Biochemist: The target is a KTSC domain-containing protein from Bacteroidota, possibly just one domain of it: MKRIIEYRKLFNVTREANLADLKKVYRNLVKEWHPDKFQDGDPKKEEAELKSQEIIEAYSFLVSISPETHALTKDEYTEVINTEMIEDFQYKGMALKITFQNGNVYEYFNVQPSVYNKMRSTPTLERFARRHILSSYTFRKVMNTKGDN

The starting design is an 81-residue minibinder: GDRMLELVYEFAVRQFARARTPQDRRQVVIIFLIHVAALVSDADEEEILSRIPSLGLSRRTKAELEALMRREYERGLRRLQ

The two are predicted to dock like this:
């Protein structure tokens, strides 16, 4: 949750922003912070480099949660959620992270504790997830860091 | 050069190196192409591919990245421009 709120604040957008809205804001932020606007040795150039990296990360994140981006990968997502067993799931700060046995990981946002508690107790984990979670929340595909230190 | 575009390429290459599944690699490429579409008006497929520098990726990994970029560009990312 904190990353969604932080990035939407940086872009000054609401959850209703579509890809066209995000693109417009991205272009404006790039125009403001483009490192090439500053001469070598200017302290503002180093600041602009760091800000630009933050803008890139924010745009990447906000694009990754967009329904328009999900439409580009819909067949792939549908295959994963209908054919793969769930290996593990973790819940923190209203965000639910689900790892599938093929190694793919998805993060679902604003999931209430009551939904998580039902998920923990269900005898039909994949069926429960498909019915109540996998098509019901803002989500993004994330990289599997299990085994990284 | 364009320092902002360089930063976008560097970010994409770092994410691609971290990707563990074909689906991760595809997601990295899709997001990268969306960045480029936002920053470069009317960028065509060959112009996008020509901007993949020698970033310490193996020859096989570069070929995989290029193949995914061609596929995703044709699949419809052109329409997001």
């Amino acid at each position: 949750m904190k990353r969604i709120i932080e990035y939407r604040k940086l872009f000054n957008v609401t959850r209703e922003a579509n890809l066209a809205d995000l693109k417009k804001v991205y272009r404006n932020l790039v125009k403001e912070w483009h490192p090439d606007k500053f001469q070598d040795g200017d302290p503002k150039k180093e600041e602009a480099e760091l800000k630009s990296q933050e803008i890139i990360e924010a745009y990447s994140f906000l694009v990754s949660i967009s329904p328009e981006t999900h439409a580009l990968t819909k067949d792939e997502y549908t295959e994963v959620i209908n054919t793969e067993m769930i290996e593990d799931f973790q819940y923190k700060g209203m965000a639910l992270k689900i790892t599938f046995q093929n190694g793919n990981v998805y993060e679902y946002f604003n999931v209430q504790p009551s939904v998580y508690n039902k998920m923990r107790s269900t005898p039909t984990l994949e069926r429960f997830a498909r019915r109540h979670i996998l098509s019901s929340y803002t989500f993004r595909k994330v990289m599997n860091t299990k085994g990284d230190n | 050069g364009d320092r902002m575009l360089e930063l976008v390429y560097e970010f994409a290459v770092r994410q691609f190196a971290r990707a563990r599944t074909p689906q991760d690699r595809r997601q990295v490429v899709i997001i990268f192409l969306i960045h480029v579409a936002a920053l470069v008006s009317d960028a065509d497929e060959e112009e996008i591919l020509s901007r993949i520098p020698s970033l310490g990726l193996s020859r096989r990994t570069k070929a995989e990245l290029e193949a995914l970029m061609r596929r995703e560009y044709e699949r419809g990312l052109r329409r997001l421009q």

Where do they meet?

Structural biologist: The binder's first two helices lie across a helical face of the target that includes Tyr26, Val30, Ile56, Tyr59 and Val63. The loop between them sits near the target's Lys141 and Met143. All structures and outcomes here come from computational prediction, with nothing measured.

Biochemist: What happens if the binder takes Ala37 to Lys, Ala38 to Val and Leu39 to Met?

Structural biologist: Predicted affinity is about the same, so the starting design remains the current lead. In the second helix, Val38 fits against the target's Lys23, Tyr26 and Tyr59 much as alanine does. Met39 keeps target Tyr26 but loses Val30, and Lys37 finds no steady partner. Modest hydrophobic substitutions seem tolerated here.

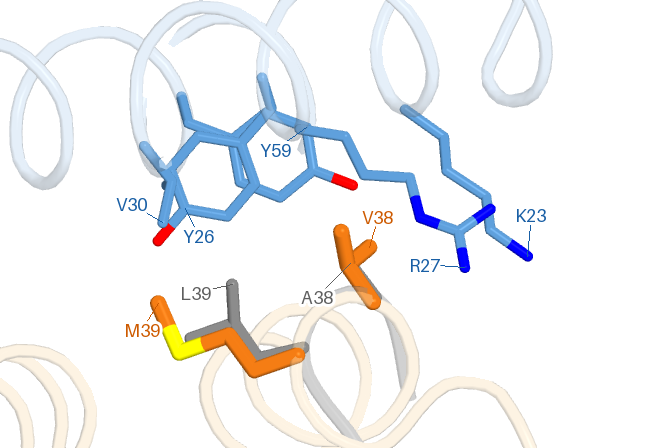
Ala38 to Val and Leu39 to Met near target Tyr26, Val30 and Tyr59, with old side chains gray, new ones orange and target residues blue. Each close-up shows one of several predicted models, with close polar atoms joined by dashes; the description keeps to bonds found in a majority of the models.

Biochemist: How about Arg26 to Gln with His35 to Gln?

Structural biologist: The prediction hardly moves. Gln26 trades a salt bridge to target Glu76 for a hydrogen bond. Gln35 gives up histidine's hydrogen bonds to target Tyr26 and Ser60 but gains one to the Ile56 backbone. The new polar contacts may compensate for the old.

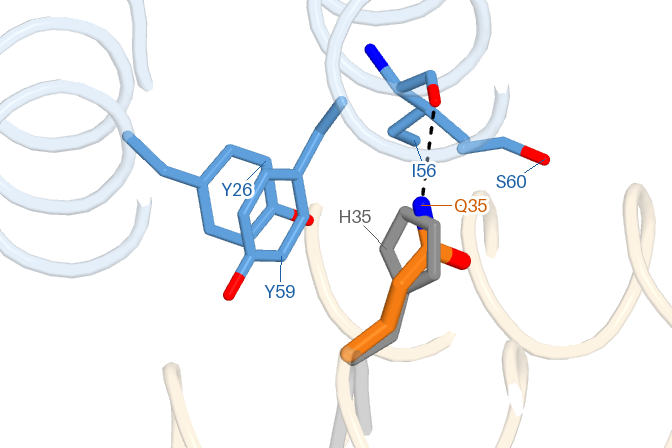
His35 to Gln among target Tyr26, Ile56, Tyr59 and Ser60.

Biochemist: And Met4 to Phe, Gln23 to Gly and His35 to Gln?

Structural biologist: Predicted affinity increases, and this mutant becomes the current lead. In the first helix, Phe4 retains methionine's contacts with target Val30, His34, Ser52 and Ile56, and adds Tyr26 and Pro35. Gly23 loses a hydrogen bond to target Asn104, while Gln35 again bonds to the Ile56 backbone. A ring filling that largely hydrophobic pocket is a plausible explanation, though the changes aren't separated.

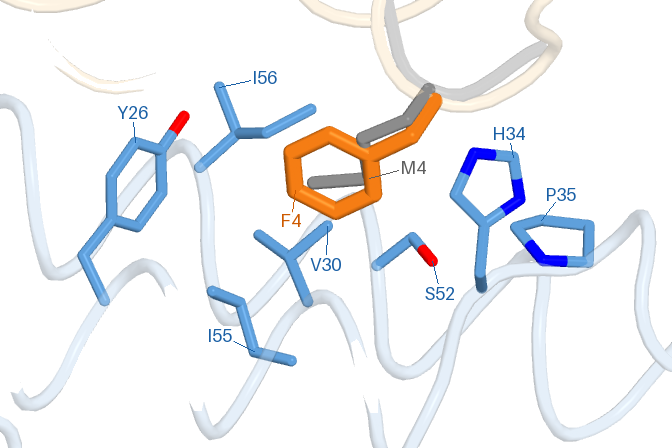
Met4 to Phe beside target Tyr26, Val30, His34, Pro35 and Ile56.

Biochemist: With those carried forward, what do Ile34 to Met and Leu77 to Tyr do?

Structural biologist: They give a better predicted binder, which takes over as the current lead. The longer Met34 holds on to target Val63 and also reaches Leu19. Position 77 has no stable target contact with either side chain. Elsewhere, binder Gln27 and Arg75 gain hydrogen bonds to the target's backbone, so the benefit can't be assigned to one contact.

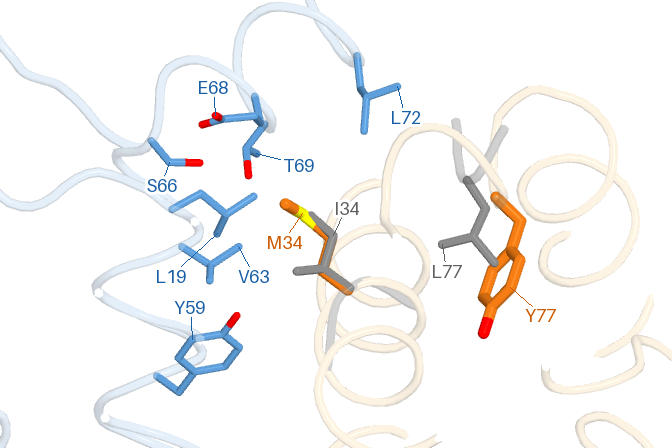
Ile34 to Met and Leu77 to Tyr, with target Leu19, Val63 and Leu72.

Biochemist: Suppose we take Ala19 to Met, Arg20 to His and Asp24 to Asn.

Structural biologist: Predicted affinity is much lower. The two loop positions keep their partners, target Met143 and Thr145. But Asp24, early in the second helix, has a salt bridge to target Lys141 and a hydrogen bond to the Asn144 backbone, and Asn24 makes neither. The shape is similar, so I suspect the missing charge.

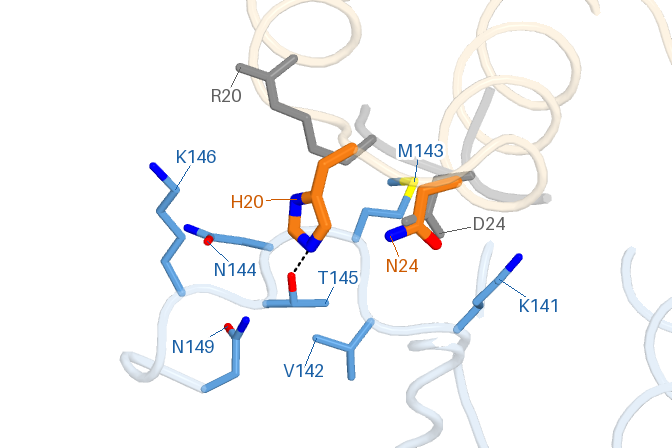
Asp24 to Asn and Arg20 to His along target Lys141 through Lys146.

Biochemist: What about Arg18 to Ala, Met69 to Val and Glu74 to Asp?

Structural biologist: That mutant is level with the current lead in the prediction. Arg18 rests on target Met143 and Thr145, whereas alanine only grazes that loop, which suggests the long side chain is dispensable. Binder positions 69 and 74, in the fourth helix, have no lasting target contact before or after.

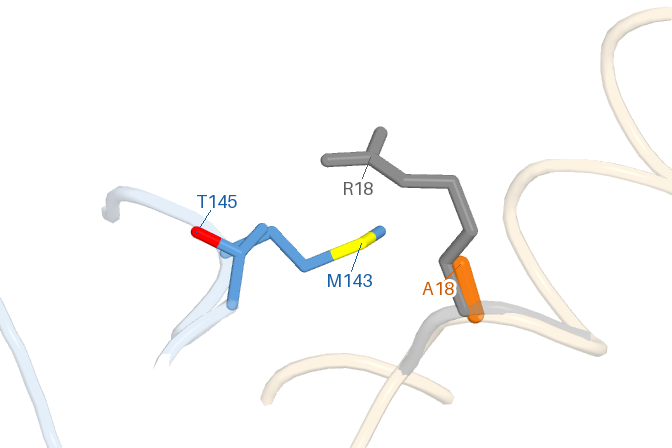
Arg18 to Ala next to target Met143 and Thr145.

Biochemist: How does the combination of Gly1 to Lys, Asp24 to Met and Met34 to His fare?

Structural biologist: It comes out behind in the prediction. Met24 lies against target Val105, Met143 and Asn144 but cannot form the Lys141 salt bridge. His34 keeps methionine's partners, target Leu19 and Val63, though it is more polar, and position 1 still only brushes target Asp36. Losing the aspartate again accompanies a decline, although His34 could contribute.

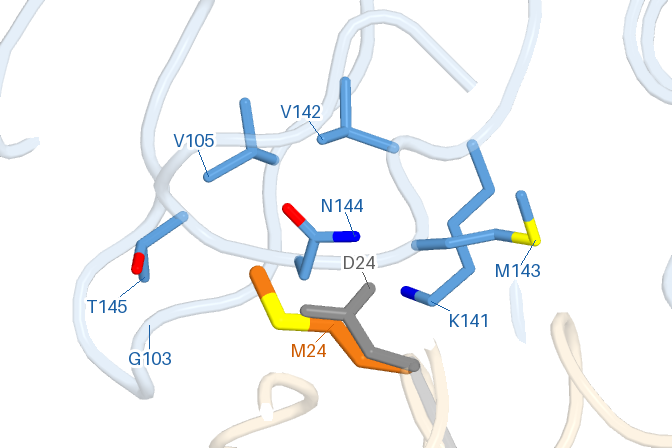
Asp24 to Met near target Val105, Lys141, Met143 and Asn144.

Biochemist: And Arg20 to Glu with Leu80 to Phe?

Structural biologist: Predicted affinity is essentially unchanged. Glu20 leaves target Thr145 and barely reaches Asn144, so even reversing the charge seems acceptable there. Near the binder's C-terminus, Phe80 keeps leucine's contact with target Leu72 and adds Glu68 and a backbone hydrogen bond to Lys23, with no net benefit.

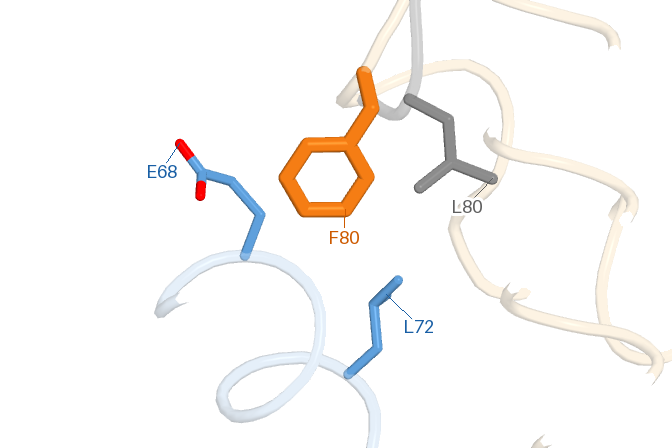
Leu80 to Phe beside target Glu68 and Leu72.

Biochemist: What if Leu80 to Phe is paired with Met34 to Ile?

Structural biologist: The computed result is a tie with the current lead. Ile34 keeps target Val63 and loses Leu19, while Phe80 now touches Leu19 as well as Leu72. The ring might be covering for the shorter side chain.

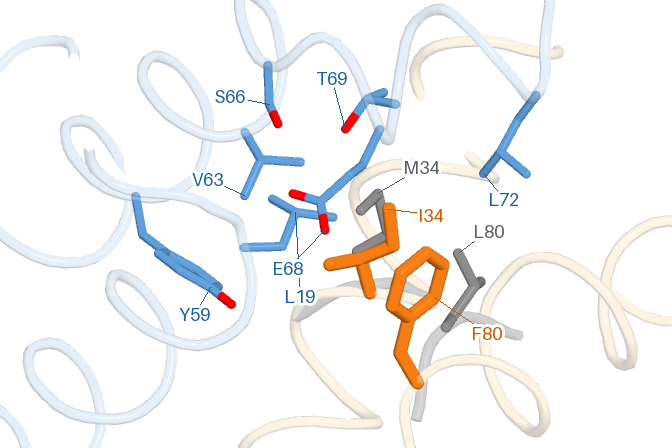
Met34 to Ile and Leu80 to Phe around target Leu19, Val63 and Leu72.

Biochemist: Then what about Met34 to Ile with Arg20 to Glu?

Structural biologist: Again, predicted affinity holds steady. Glu20 lets go of target Thr145, and Ile34 loses target Leu19, this time without Phe80 to cover. So reaching Leu19 appears optional, and the contacts leave the earlier gain from Met34 and Tyr77 unexplained.

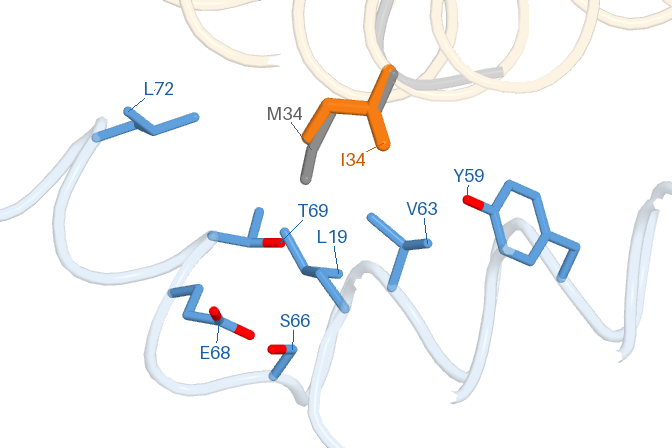
Met34 to Ile, with target Leu19, Tyr59 and Val63.

Biochemist: What do Arg26 to Gly and Leu39 to Glu give?

Structural biologist: A far poorer predicted binder. Gly26 loses both the salt bridge to target Glu76 and the hydrogen bond to the Leu72 backbone, and glycine tends to destabilize helices. Glu39 bonds to target His34 but abandons leucine's packing against Tyr26, putting a charge by a hydrophobic patch. Either change could be responsible.

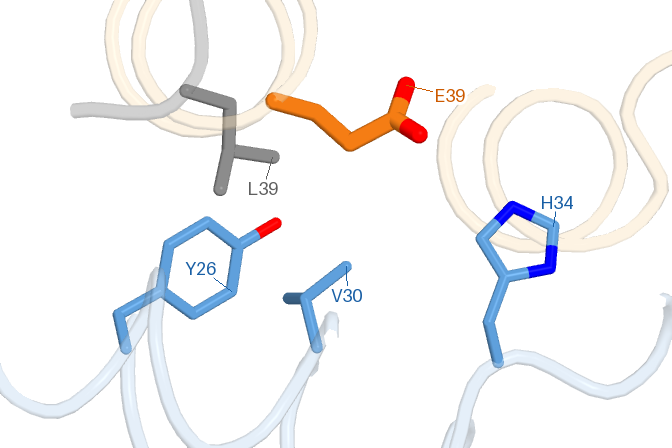
Leu39 to Glu near target Tyr26, Val30 and His34.

Biochemist: And Gly1 to Tyr with Ala38 to Arg?

Structural biologist: That pair is computed to be strongly unfavorable. Tyr1, like glycine, just skims target Asp36. Ala38 nestles against target Tyr26 and Tyr59, with its backbone hydrogen-bonded to Arg27. Arg38 loses all of this and brings its positive charge close to that target arginine, so bulk and repulsion are the likely problems.

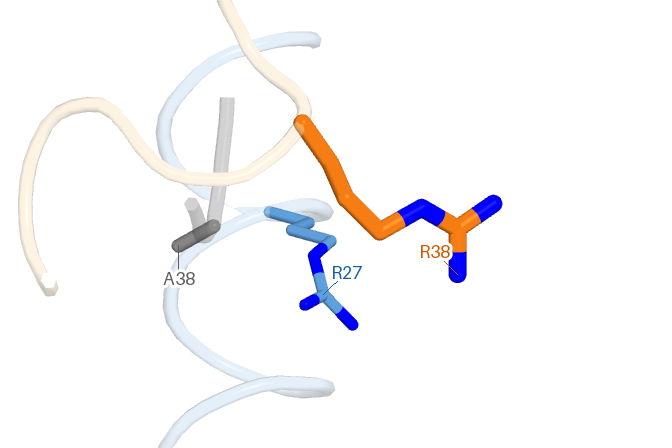
Ala38 to Arg near target Arg27, with the old binder superimposed on the new pose.

Biochemist: How about Arg18 to Gln and Arg20 to Ser?

Structural biologist: They make no appreciable difference to the prediction. The arginines' packing against target Met143 and Thr145 gives way to backbone hydrogen bonds, Gln18 with target Lys146 and Ser20 with Asn144. This edge of the interface appears to accept several arrangements.

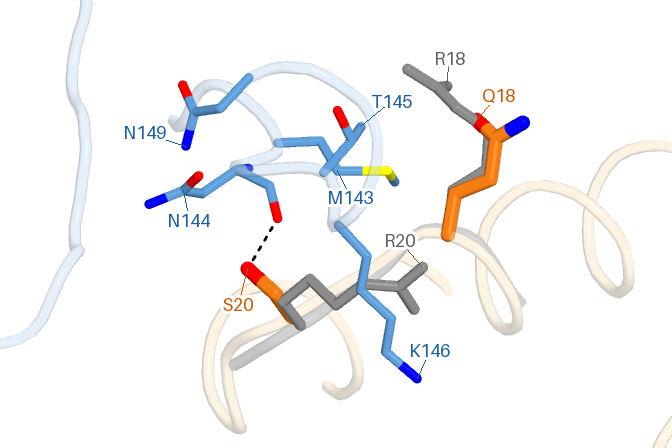
Arg20 to Ser and Arg18 to Gln along target Met143 through Lys146.

Biochemist: What happens with Val13 to Ala, Met34 to Ile and Gln35 to His?

Structural biologist: Predicted affinity matches the current lead's. Position 13 stays clear of the target, and Ile34 exchanges target Leu19 for Tyr59 and Thr69 while keeping Val63. In the current lead, Gln35 bonds to target Tyr26 and the Ile56 backbone, whereas His35 bonds to Tyr26 and Ser60. Both lie against Tyr59, and either polar residue seems to serve.

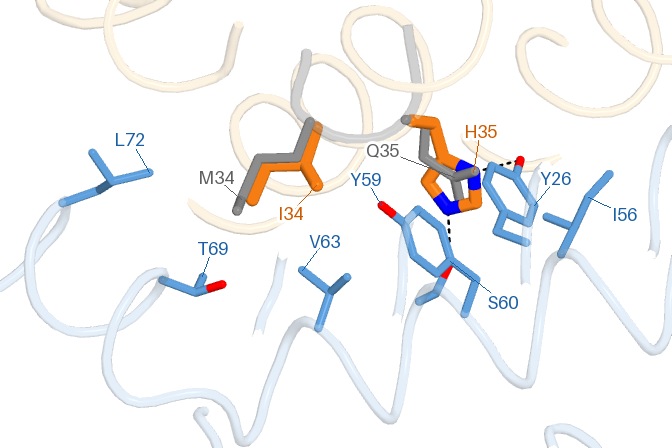
Gln35 to His and Met34 to Ile among target Tyr26, Tyr59, Ser60 and Val63.

Biochemist: And Val8 to Ile, Gly23 to Ile and Ala38 to Pro?

Structural biologist: Predicted affinity decreases sharply. Ile8 still meets target Ile56, and Ile23 adds packing with target Glu76, Asn104 and Lys141. Pro38 stays by target Tyr26 but loses Tyr59. Proline lacks the amide hydrogen a helix needs and may distort it. Binder Asp24 also loses its bond to target Asn144, so crowding by Ile23 is another possibility.

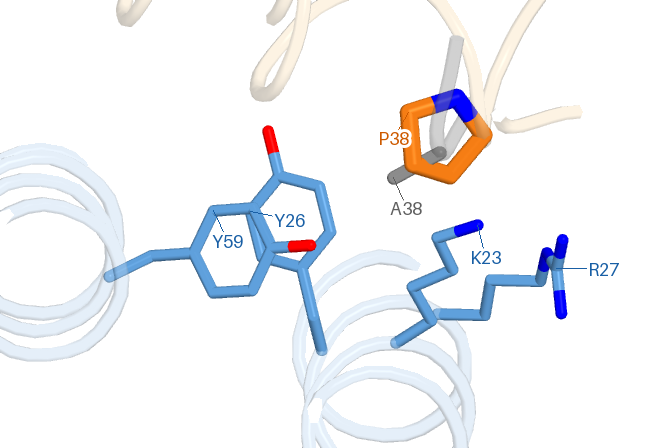
Ala38 to Pro beside target Lys23, Tyr26, Arg27 and Tyr59.

Biochemist: What about Phe4 to Asn, Val28 to Asn and Ile30 to Met?

Structural biologist: This mutant falls far behind in the prediction. Asn4 hydrogen-bonds to target Ser52 and the Val30 backbone, but gives up the ring's packing with Tyr26, Pro35 and Ile56. Position 28 remains marginal to target Met143, and Met30 shifts from target Leu72 to Thr69. Underfilling the pocket at position 4 is my main suspect.

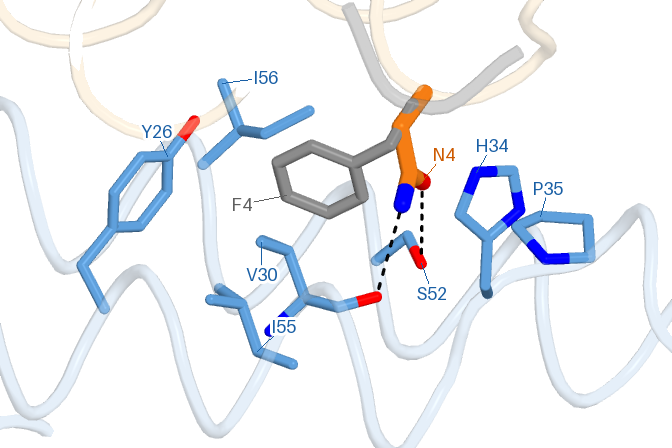
Phe4 to Asn among target Tyr26, Val30, Pro35, Ser52 and Ile56.

Biochemist: How do Arg20 to Ala and Ile30 to Leu compare?

Structural biologist: Predicted affinity is neither higher nor lower. Ala20 keeps target Thr145 and adds a backbone hydrogen bond with Asn144. Leu30 touches target Leu72 more lightly than isoleucine does, but binder Met34 now meets that residue, perhaps preserving the hydrophobic cover.

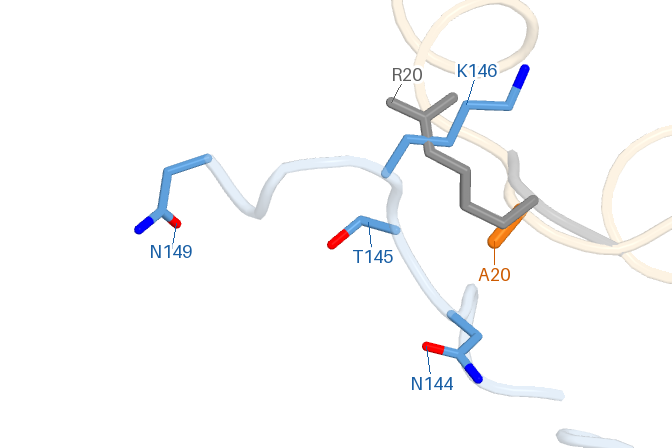
Arg20 to Ala next to target Asn144 and Thr145.

Biochemist: And Ile30 to Lys with Leu80 to Phe?

Structural biologist: Together they are computed to be very unfavorable. Both positions lose target Leu72, and binder Ile31 loses target Val63 and Ser64. Since Phe80 is tolerated in other mutants, the likelier cause is lysine's charge disturbing this hydrophobic cluster.

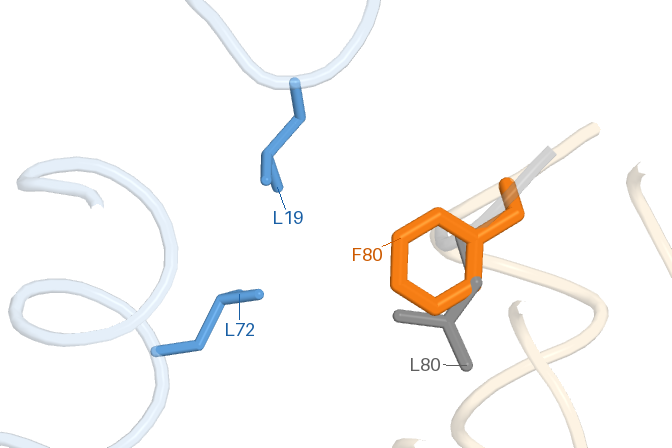
Leu80 to Phe, with target Leu19 and Leu72.

Biochemist: Which design is best overall?

Structural biologist: The current lead, which carries Met4 to Phe, Gln23 to Gly, Ile34 to Met, His35 to Gln and Leu77 to Tyr. It is a far better predicted binder than the start, with a confidently modelled interface.

Its sequence is: GDRFLELVYEFAVRQFARARTPGDRRQVVIIFLMQVAALVSDADEEEILSRIPSLGLSRRTKAELEALMRREYERGYRRLQ

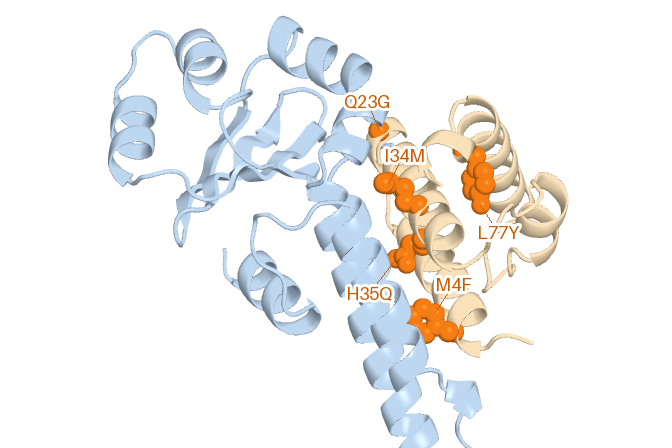
The final complex, with the target pale blue, the binder pale orange and side chains that differ from the start as orange spheres.

Biochemist: So what does this target want from a binder?

Structural biologist: With the caution that every mutant combines changes, the predictions favor a large hydrophobic residue, particularly Phe, at binder position 4, by target Tyr26, Val30 and Ile56. They favor Asp24 opposite target Lys141, and Arg or Gln at 26 facing target Glu76. Binder position 30 suits Ile or Leu near target Leu72, and 34 suits Met or Ile against target Val63. Position 35 takes Gln or His, 38 takes Ala or Val, and 39 takes Leu or Met, all around target Tyr26. Binder positions 18 and 20 are permissive. The predictions argue against a small polar residue at 4, removing the charge at 24, glycine at 26, charged side chains at 30, 38 or 39, and proline at 38.